# Designing a minibinder for 4-hydroxybenzoyl-CoA thioesterase

The target is 4-hydroxybenzoyl-CoA thioesterase from an Oceanospirillaceae bacterium.

Target sequence: MPSALQTLQTPVLKDWIDYNDHLNDAYYLVIFTKATDTLQNHLGLTLEHIKNTGETLFTVESHLAYVQQIGVGEMVTVTSKILETDTKRMRIFHSMFNDQDELLATVEMLLICYNLESQKVTDFSLMMQQSLSLFASEYGPLTWPENAGKGIALKRA

Starting binder sequence: MKRIPVEDLTDENLKEITKALAEKEGEKGYNLIEKRKKNPKLFERQIKIMQSVYLIYLEEKEAQ

Backbone model:
Amino acid sequence: MPSALQTLQTPVLKDWIDYNDHLNDAYYLVIFTKATDTLQNHLGLTLEHIKNTGETLFTVESHLAYVQQIGVGEMVTVTSKILETDTKRMRIFHSMFNDQDELLATVEMLLICYNLESQKVTDFSLMMQQSLSLFASEYGPLTWPENAGKGIALKRA
Amino acid sequence: MKRIPVEDLTDENLKEITKALAEKEGEKGYNLIEKRKKNPKLFERQIKIMQSVYLIYLEEKEAQ
Repeated sequence: MPSALQTLQTPVLKDWIDYNDHLNDAYYLVIFTKATDTLQNHLGLTLEHIKNTGETLFTVESHLAYVQQIGVGEMVTVTSKILETDTKRMRIFHSMFNDQDELLATVEMLLICYNLESQKVTDFSLMMQQSLSLFASEYGPLTWPENAGKGIALKRA
Repeated sequence: MKRIPVEDLTDENLKEITKALAEKEGEKGYNLIEKRKKNPKLFERQIKIMQSVYLIYLEEKEAQ
């Protein structure tokens, strides 16, 4: 099976619910942010690494799509892909599913390498370059998500 | 130097890799010996990466 890393499995927590007993739209992104943290740790971009080198990732852009509601106590699973990289940027894609494997939401994120010590955008370190290469070999070949790269529109492109 | 399989890495290998990367990367203190004990799966992936970087640095030094 391809080719996505499972980055989170959690019940929907009570603190994440709106007054309608559904997961609040902002908390979809909170869950996806936790998945991004897991992916970063998997790649070796841990708090220890950031403290030691200054190398971190900043989110530049996120495109969130909501497909289905979900209530408190229901289980969600997030899977994650790295769609493409260049010398300083990473395009990632998370998908959220319920326990019946139905899609609940997606987010596509553009992240950029930033060094906290030099205070500028930098190329990925050699360590990160090797980690991204290893990830591509572990989770290839990539199946491109259907809605990747699509903008918000009333008519479909 | 050739890549050492993860299961064959000694504590001395880990200290050598850590020291070399500290000199090249400005790293302050990976404790790979402790990490191997506490989180072996994360360690396994991390040491593959660190060893690749170390070997690249050795090749660059030899080419100069």

Every structure and binding effect described here is a computational prediction, not a measurement.

## The binder's loop and third helix

Do Y30L and I49L together hurt binding? Yes, predicted binding is weaker. In the starting binder, loop residue Tyr30 rests against target Glu48 and hydrogen-bonds to His49, while the binder's Ile49, on helix 3, meets target Met127 and Ser131. The variant cannot be placed reliably, so contacts do not show which replacement is responsible. The starting binder remains the parent, the best design so far and the basis for the next.

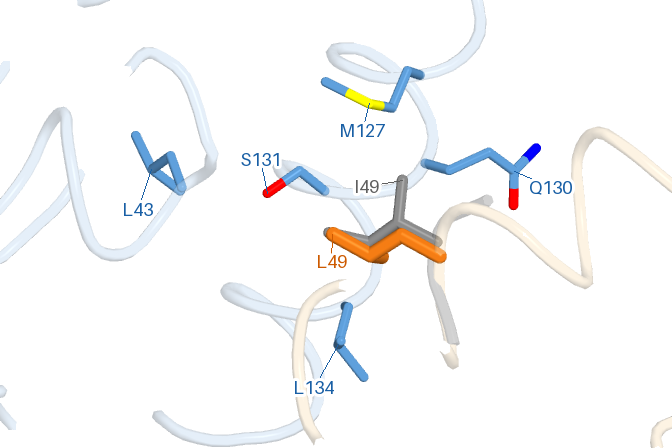
I49L near target Met127 and Ser131, with the old side chain gray, the new one orange and target residues blue. The close-ups each come from a single predicted structure, whose polar contacts are dashed; the text goes by what most predictions agree on, which may be fewer bonds.

Is Y30N with R45L helpful, harmful or neutral? It is predicted to be very harmful. The parent's Arg45, on helix 3, hydrogen-bonds to target His42 and Ser131, including their backbones, lies against His42 and Leu134, and forms a salt bridge with Glu138. Leucine's side chain can make none of those polar links, which may explain why no dependable pose emerges, though the loop also loses its tyrosine.

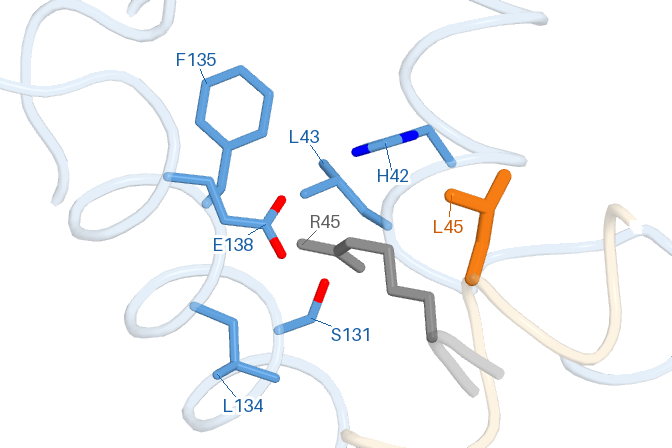
R45L among target His42, Ser131, Leu134 and Glu138.

Does Y30I alone give a stronger binder, a weaker one or no change? A stronger one is predicted, and it becomes the parent. Isoleucine gives up the hydrogen bond to target His49 and only grazes Glu48. However, binder Glu27 now bonds to that histidine, and binder Leu21 and Glu25 reach target Met127. The benefit seems to come from how the surrounding residues settle.

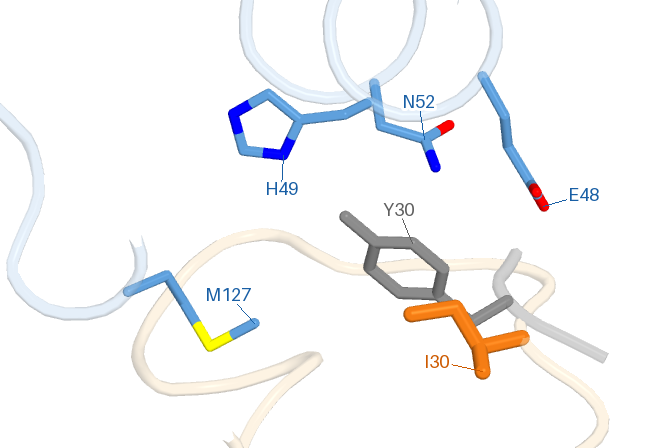
Y30I beside target Glu48, His49 and Asn52.

Would you agree that adding E25K and R45K makes a better binder? The prediction disagrees: it binds far worse than the parent. Binder Glu25, on helix 1 against target Met127, reverses its charge. Lysine keeps the charge at position 45 but lacks arginine's broad hydrogen-bonding tip. With no trustworthy pose, either replacement could be at fault.

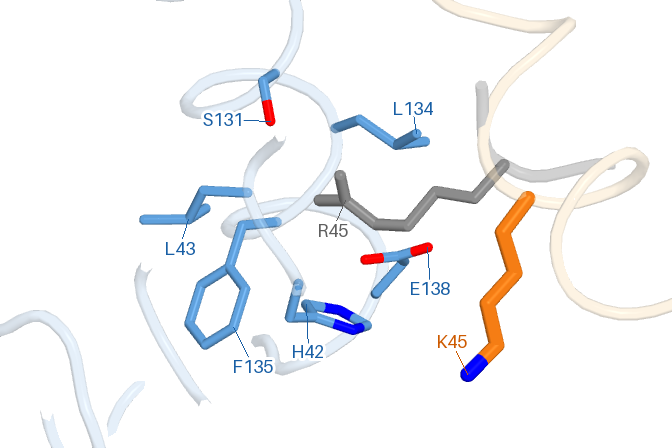
R45K laid onto the parent's pose, near target His42, Ser131 and Glu138.

## Around target Glu48 and His49

Does the design with L21V and E27Y outperform the parent? Yes, its computed binding is better, and both replacements carry forward. Tyr27 keeps the loop's hydrogen bond to target His49 and adds packing against it, a plausible benefit of a ring bearing a hydroxyl. The shorter Val21, on helix 1, hardly reaches target Met127. Binder Lys35 gains a salt bridge to target Glu48, while the backbone of binder Lys28 loses its bond to target Asn52. Neither replacement can take sole credit.

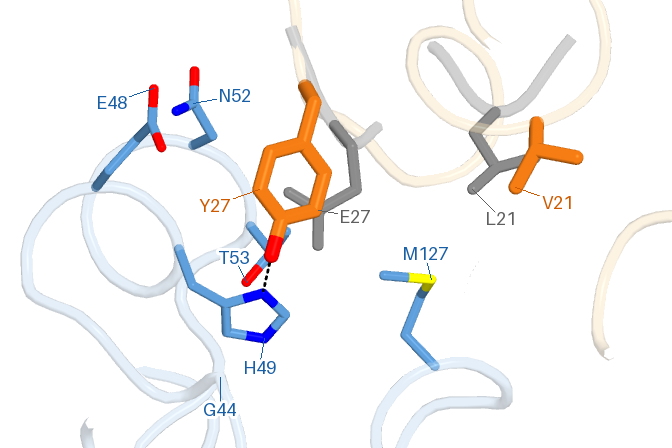
E27Y and L21V with target His49, Asn52 and Met127.

Are K35Y and L42Q likely to reinforce the interaction? No, they are expected to undermine it. Lys35, on binder helix 2, pairs with target Glu48, whereas the uncharged tyrosine finds no lasting partner. On helix 3, Gln42 bonds to the backbone of target His42, where leucine has no steady contact. That gain apparently fails to offset the lost salt bridge.

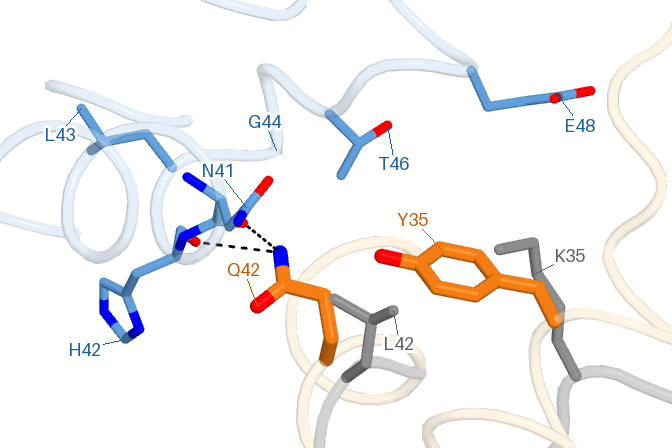
L42Q and K35Y with target His42 and Glu48.

## Along the target helix from Leu126 to Glu138

Does combining E25D with R45E hurt binding? Yes, predicted binding falls sharply, and no clear pose is found. Aspartate shortens the binder side chain next to target Met127, and glutamate puts a negative charge where Arg45 pairs with target Glu138. Repulsion is a reasonable guess, although this design does not isolate it.

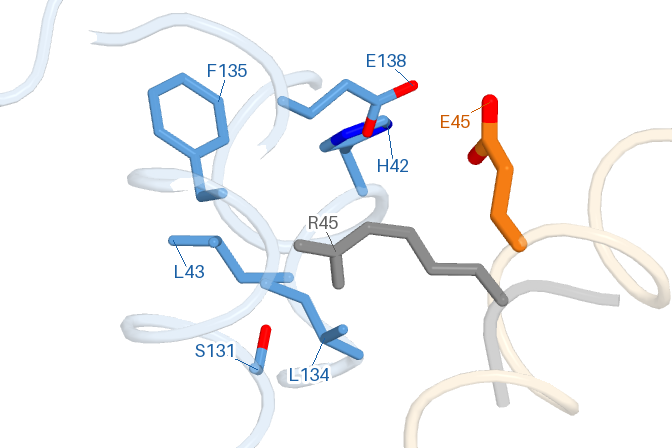
R45E near target His42, Ser131 and Glu138.

How would you rate I56M: helpful, harmful or neutral? Strongly harmful, by the computation. Like isoleucine, methionine at this helix 3 position touches target Leu126 and Gln130. But neighbouring binder Tyr57 loses its contact with Leu126, even as binder Lys28 regains its backbone bond to target Asn52. The branched, less flexible isoleucine may hold this end of the interface in better order.

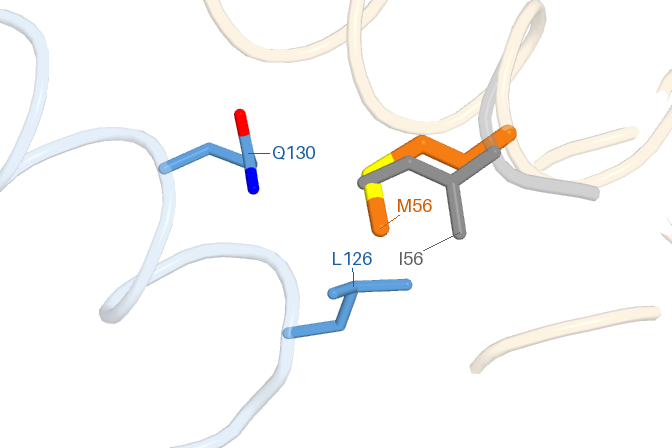
I56M against target Leu126 and Gln130.

Where does R45Y belong: stronger, weaker or unchanged? It is predicted to be much weaker, with no convincing placement on the target. Tyrosine cannot keep arginine's salt bridge to target Glu138, and its rigid ring may hold the hydroxyl poorly for bonding to His42 or Ser131.

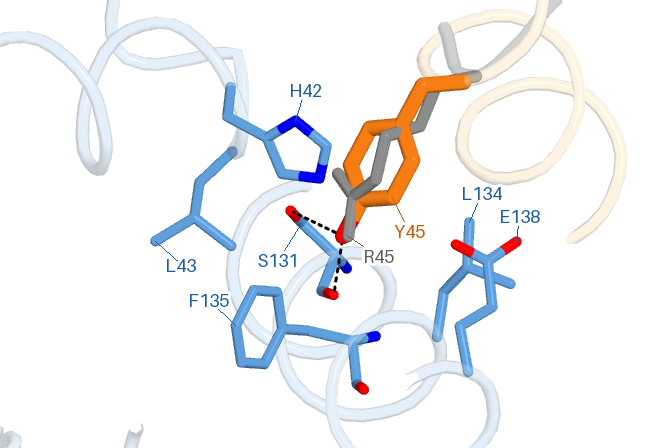
R45Y among target His42, Ser131, Leu134 and Glu138.

Is it fair to claim that V53L improves on the parent? No, modelled binding is far worse. Val53, on binder helix 3, nestles against target Leu126, Met127 and Gln130. Leucine is also hydrophobic but is longer and branches differently. The variant has no reliable pose, so crowding at this spot is only an inference.

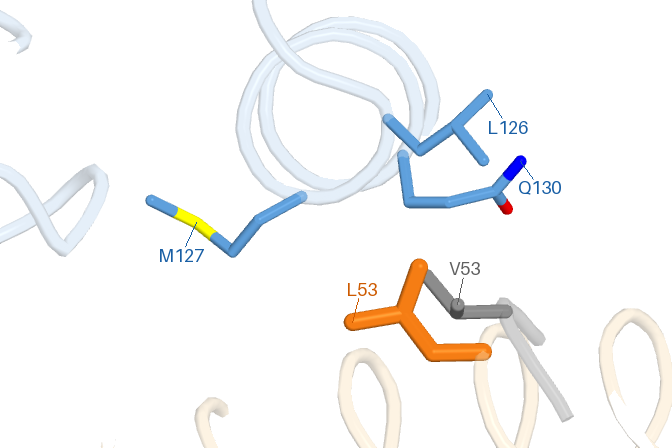
V53L beside target Leu126, Met127 and Gln130.

Does a design with V21L and M50L outperform the parent? No, it is predicted to underperform badly. Met50, on binder helix 3, lies against target Met127, which Leu50 only brushes. The restored Leu21 makes no stable target contact, and binder Glu25 also loses Met127, although binder Ile30 gains packing on target Glu48. The thinner cover around Met127 is a likely cost.

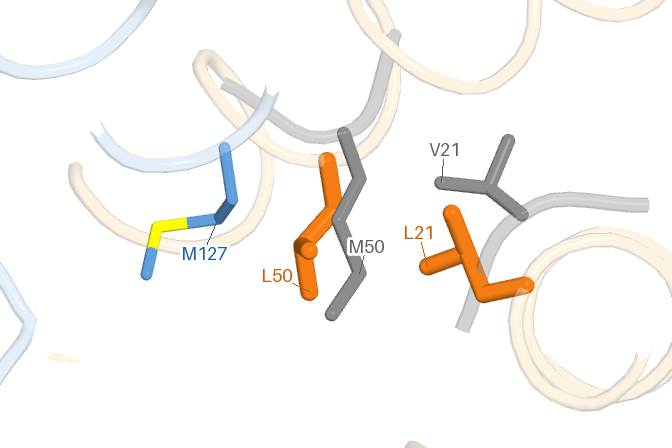
M50L and V21L around target Met127.

Is the interaction likely to be reinforced by R45W with I49V? Yes, a large gain is predicted, and this design becomes the parent. Trp45 spreads across target His42, Leu43, Leu134, Phe135 and Glu138 and keeps a hydrogen bond to Ser131. Arginine's salt bridge disappears, but binder Lys48 now pairs with target Glu138. The smaller Val49 keeps target Met127 and Ser131 while giving up Gln130 and Leu134.

Tryptophan's broad ring and NH donor appear to suit this partly hydrophobic patch, and valine may make room for it. The two arrive together, so their contributions cannot be separated.

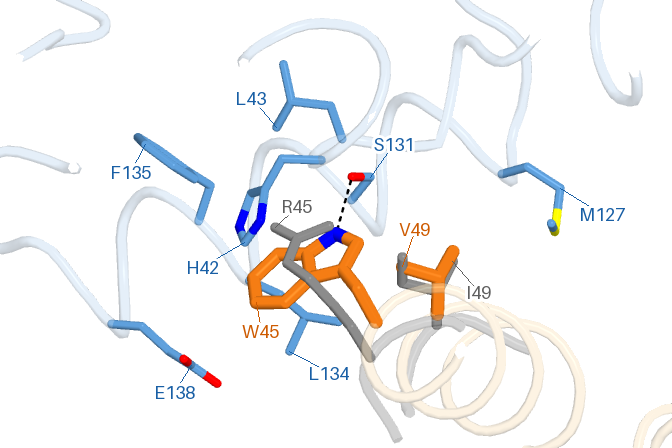
R45W and I49V with target His42, Leu43, Met127, Ser131 and Phe135.

## Between target His49 and Met127

Do R3A and Y27F hurt binding? Yes, the computed loss is large. Binder position 3, in a loop, has no steady target contact before or after. The parent's Tyr27 touches target Glu48, His49, Asn52 and Met127 and hydrogen-bonds to His49. Phenylalanine keeps Asn52 and Met127 and adds Thr53, but loses Glu48 and His49. This suggests that the hydroxyl anchors the ring, though an indirect effect of R3A remains possible.

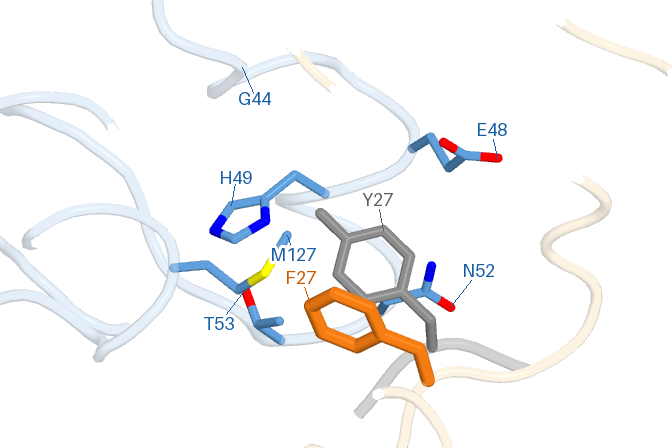
Y27F near target Glu48, His49, Asn52 and Thr53.

Would you call Q46W a help, a harm or neither? A considerable harm is predicted. Gln46, on binder helix 3, hydrogen-bonds to target Glu48. Tryptophan trades that bond for contact with target Leu43, Gly44, His49 and Met127, and binder Tyr27 also loses touch with Glu48. Extra packing seems a poor exchange for engaging this acidic residue.

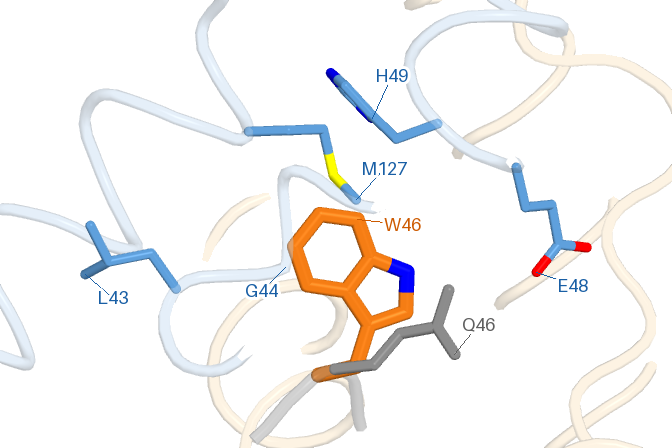
Q46W among target Leu43, Glu48, His49 and Met127.

## Around target Leu134 and Glu138

Does K48E sort as stronger, weaker or unchanged? Much weaker in the prediction, and without a well-defined pose. Lys48, on binder helix 3, lies along target Leu134 and forms the salt bridge to Glu138. Reversing its charge probably turns that attraction into repulsion.

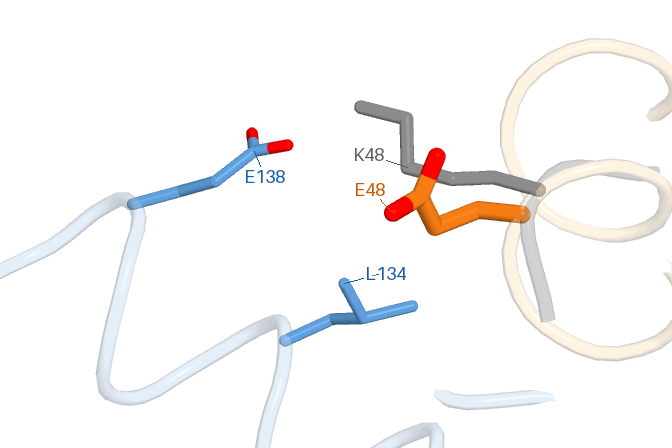
K48E laid onto the parent's pose, beside target Leu134 and Glu138.

Would you accept the claim that Y27Q with W45F beats the parent? The prediction rejects it: binding is far worse. Gln27 retains the hydrogen bond to target His49 but none of tyrosine's packing. Phe45 covers much of tryptophan's patch, yet loses the bond to target Ser131 and the contact with Glu138. Binder Lys35 also loses its salt bridge to target Glu48. New contacts from binder Gly26, Leu42 and Gln46, to target Asn52, His42 and Asn41 respectively, do not appear to compensate.

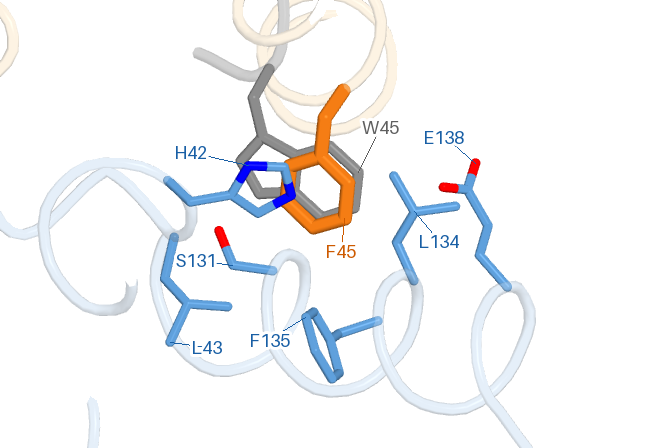
W45F among target His42, Ser131, Phe135 and Glu138.

## The whole interface

The best design overall carries L21V, E27Y, Y30I, R45W and I49V. It is predicted to bind far better than the starting binder, with a confidently modelled interface.

Final binder sequence: MKRIPVEDLTDENLKEITKAVAEKEGYKGINLIEKRKKNPKLFEWQIKVMQSVYLIYLEEKEAQ

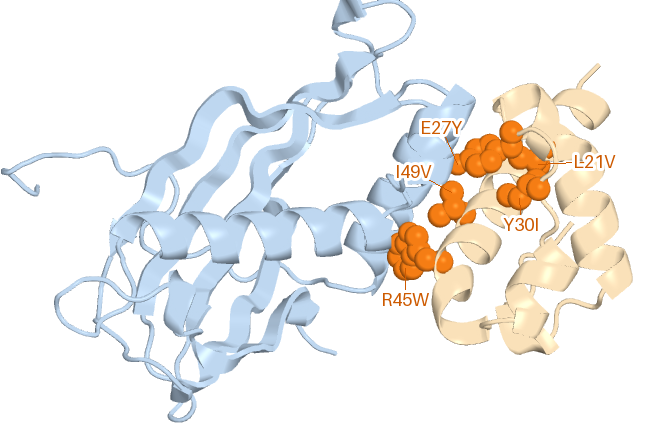
The final complex, with the target pale blue, the binder pale orange and side chains that differ from the start as orange spheres.

The predictions favor side chains that both pack and hydrogen-bond at binder positions 27 and 45: tyrosine against target His49, and tryptophan, accompanied by Val49, against target Ser131 and its hydrophobic neighbours. They also favor polar partners for the target's acids, with binder Lys35 and Gln46 at Glu48 and binder Lys48 at Glu138. Around target Leu126, Met127 and Gln130, the preferred binder surface is largely hydrophobic, built from Val49, Met50, Val53, Ile56 and Tyr57. Isoleucine is favored over tyrosine at loop position 30, despite little direct contact.

The same predictions argue against acidic side chains facing target Glu138, against trading the partners of target Glu48 for aromatic bulk, and against keeping only the ring or only the hydrogen bond at binder position 27. At binder position 45, an aromatic ring alone appears insufficient. At binder positions 53 and 56, even conservative hydrophobic replacements carry a large predicted cost, so shape seems to matter as well as chemical class.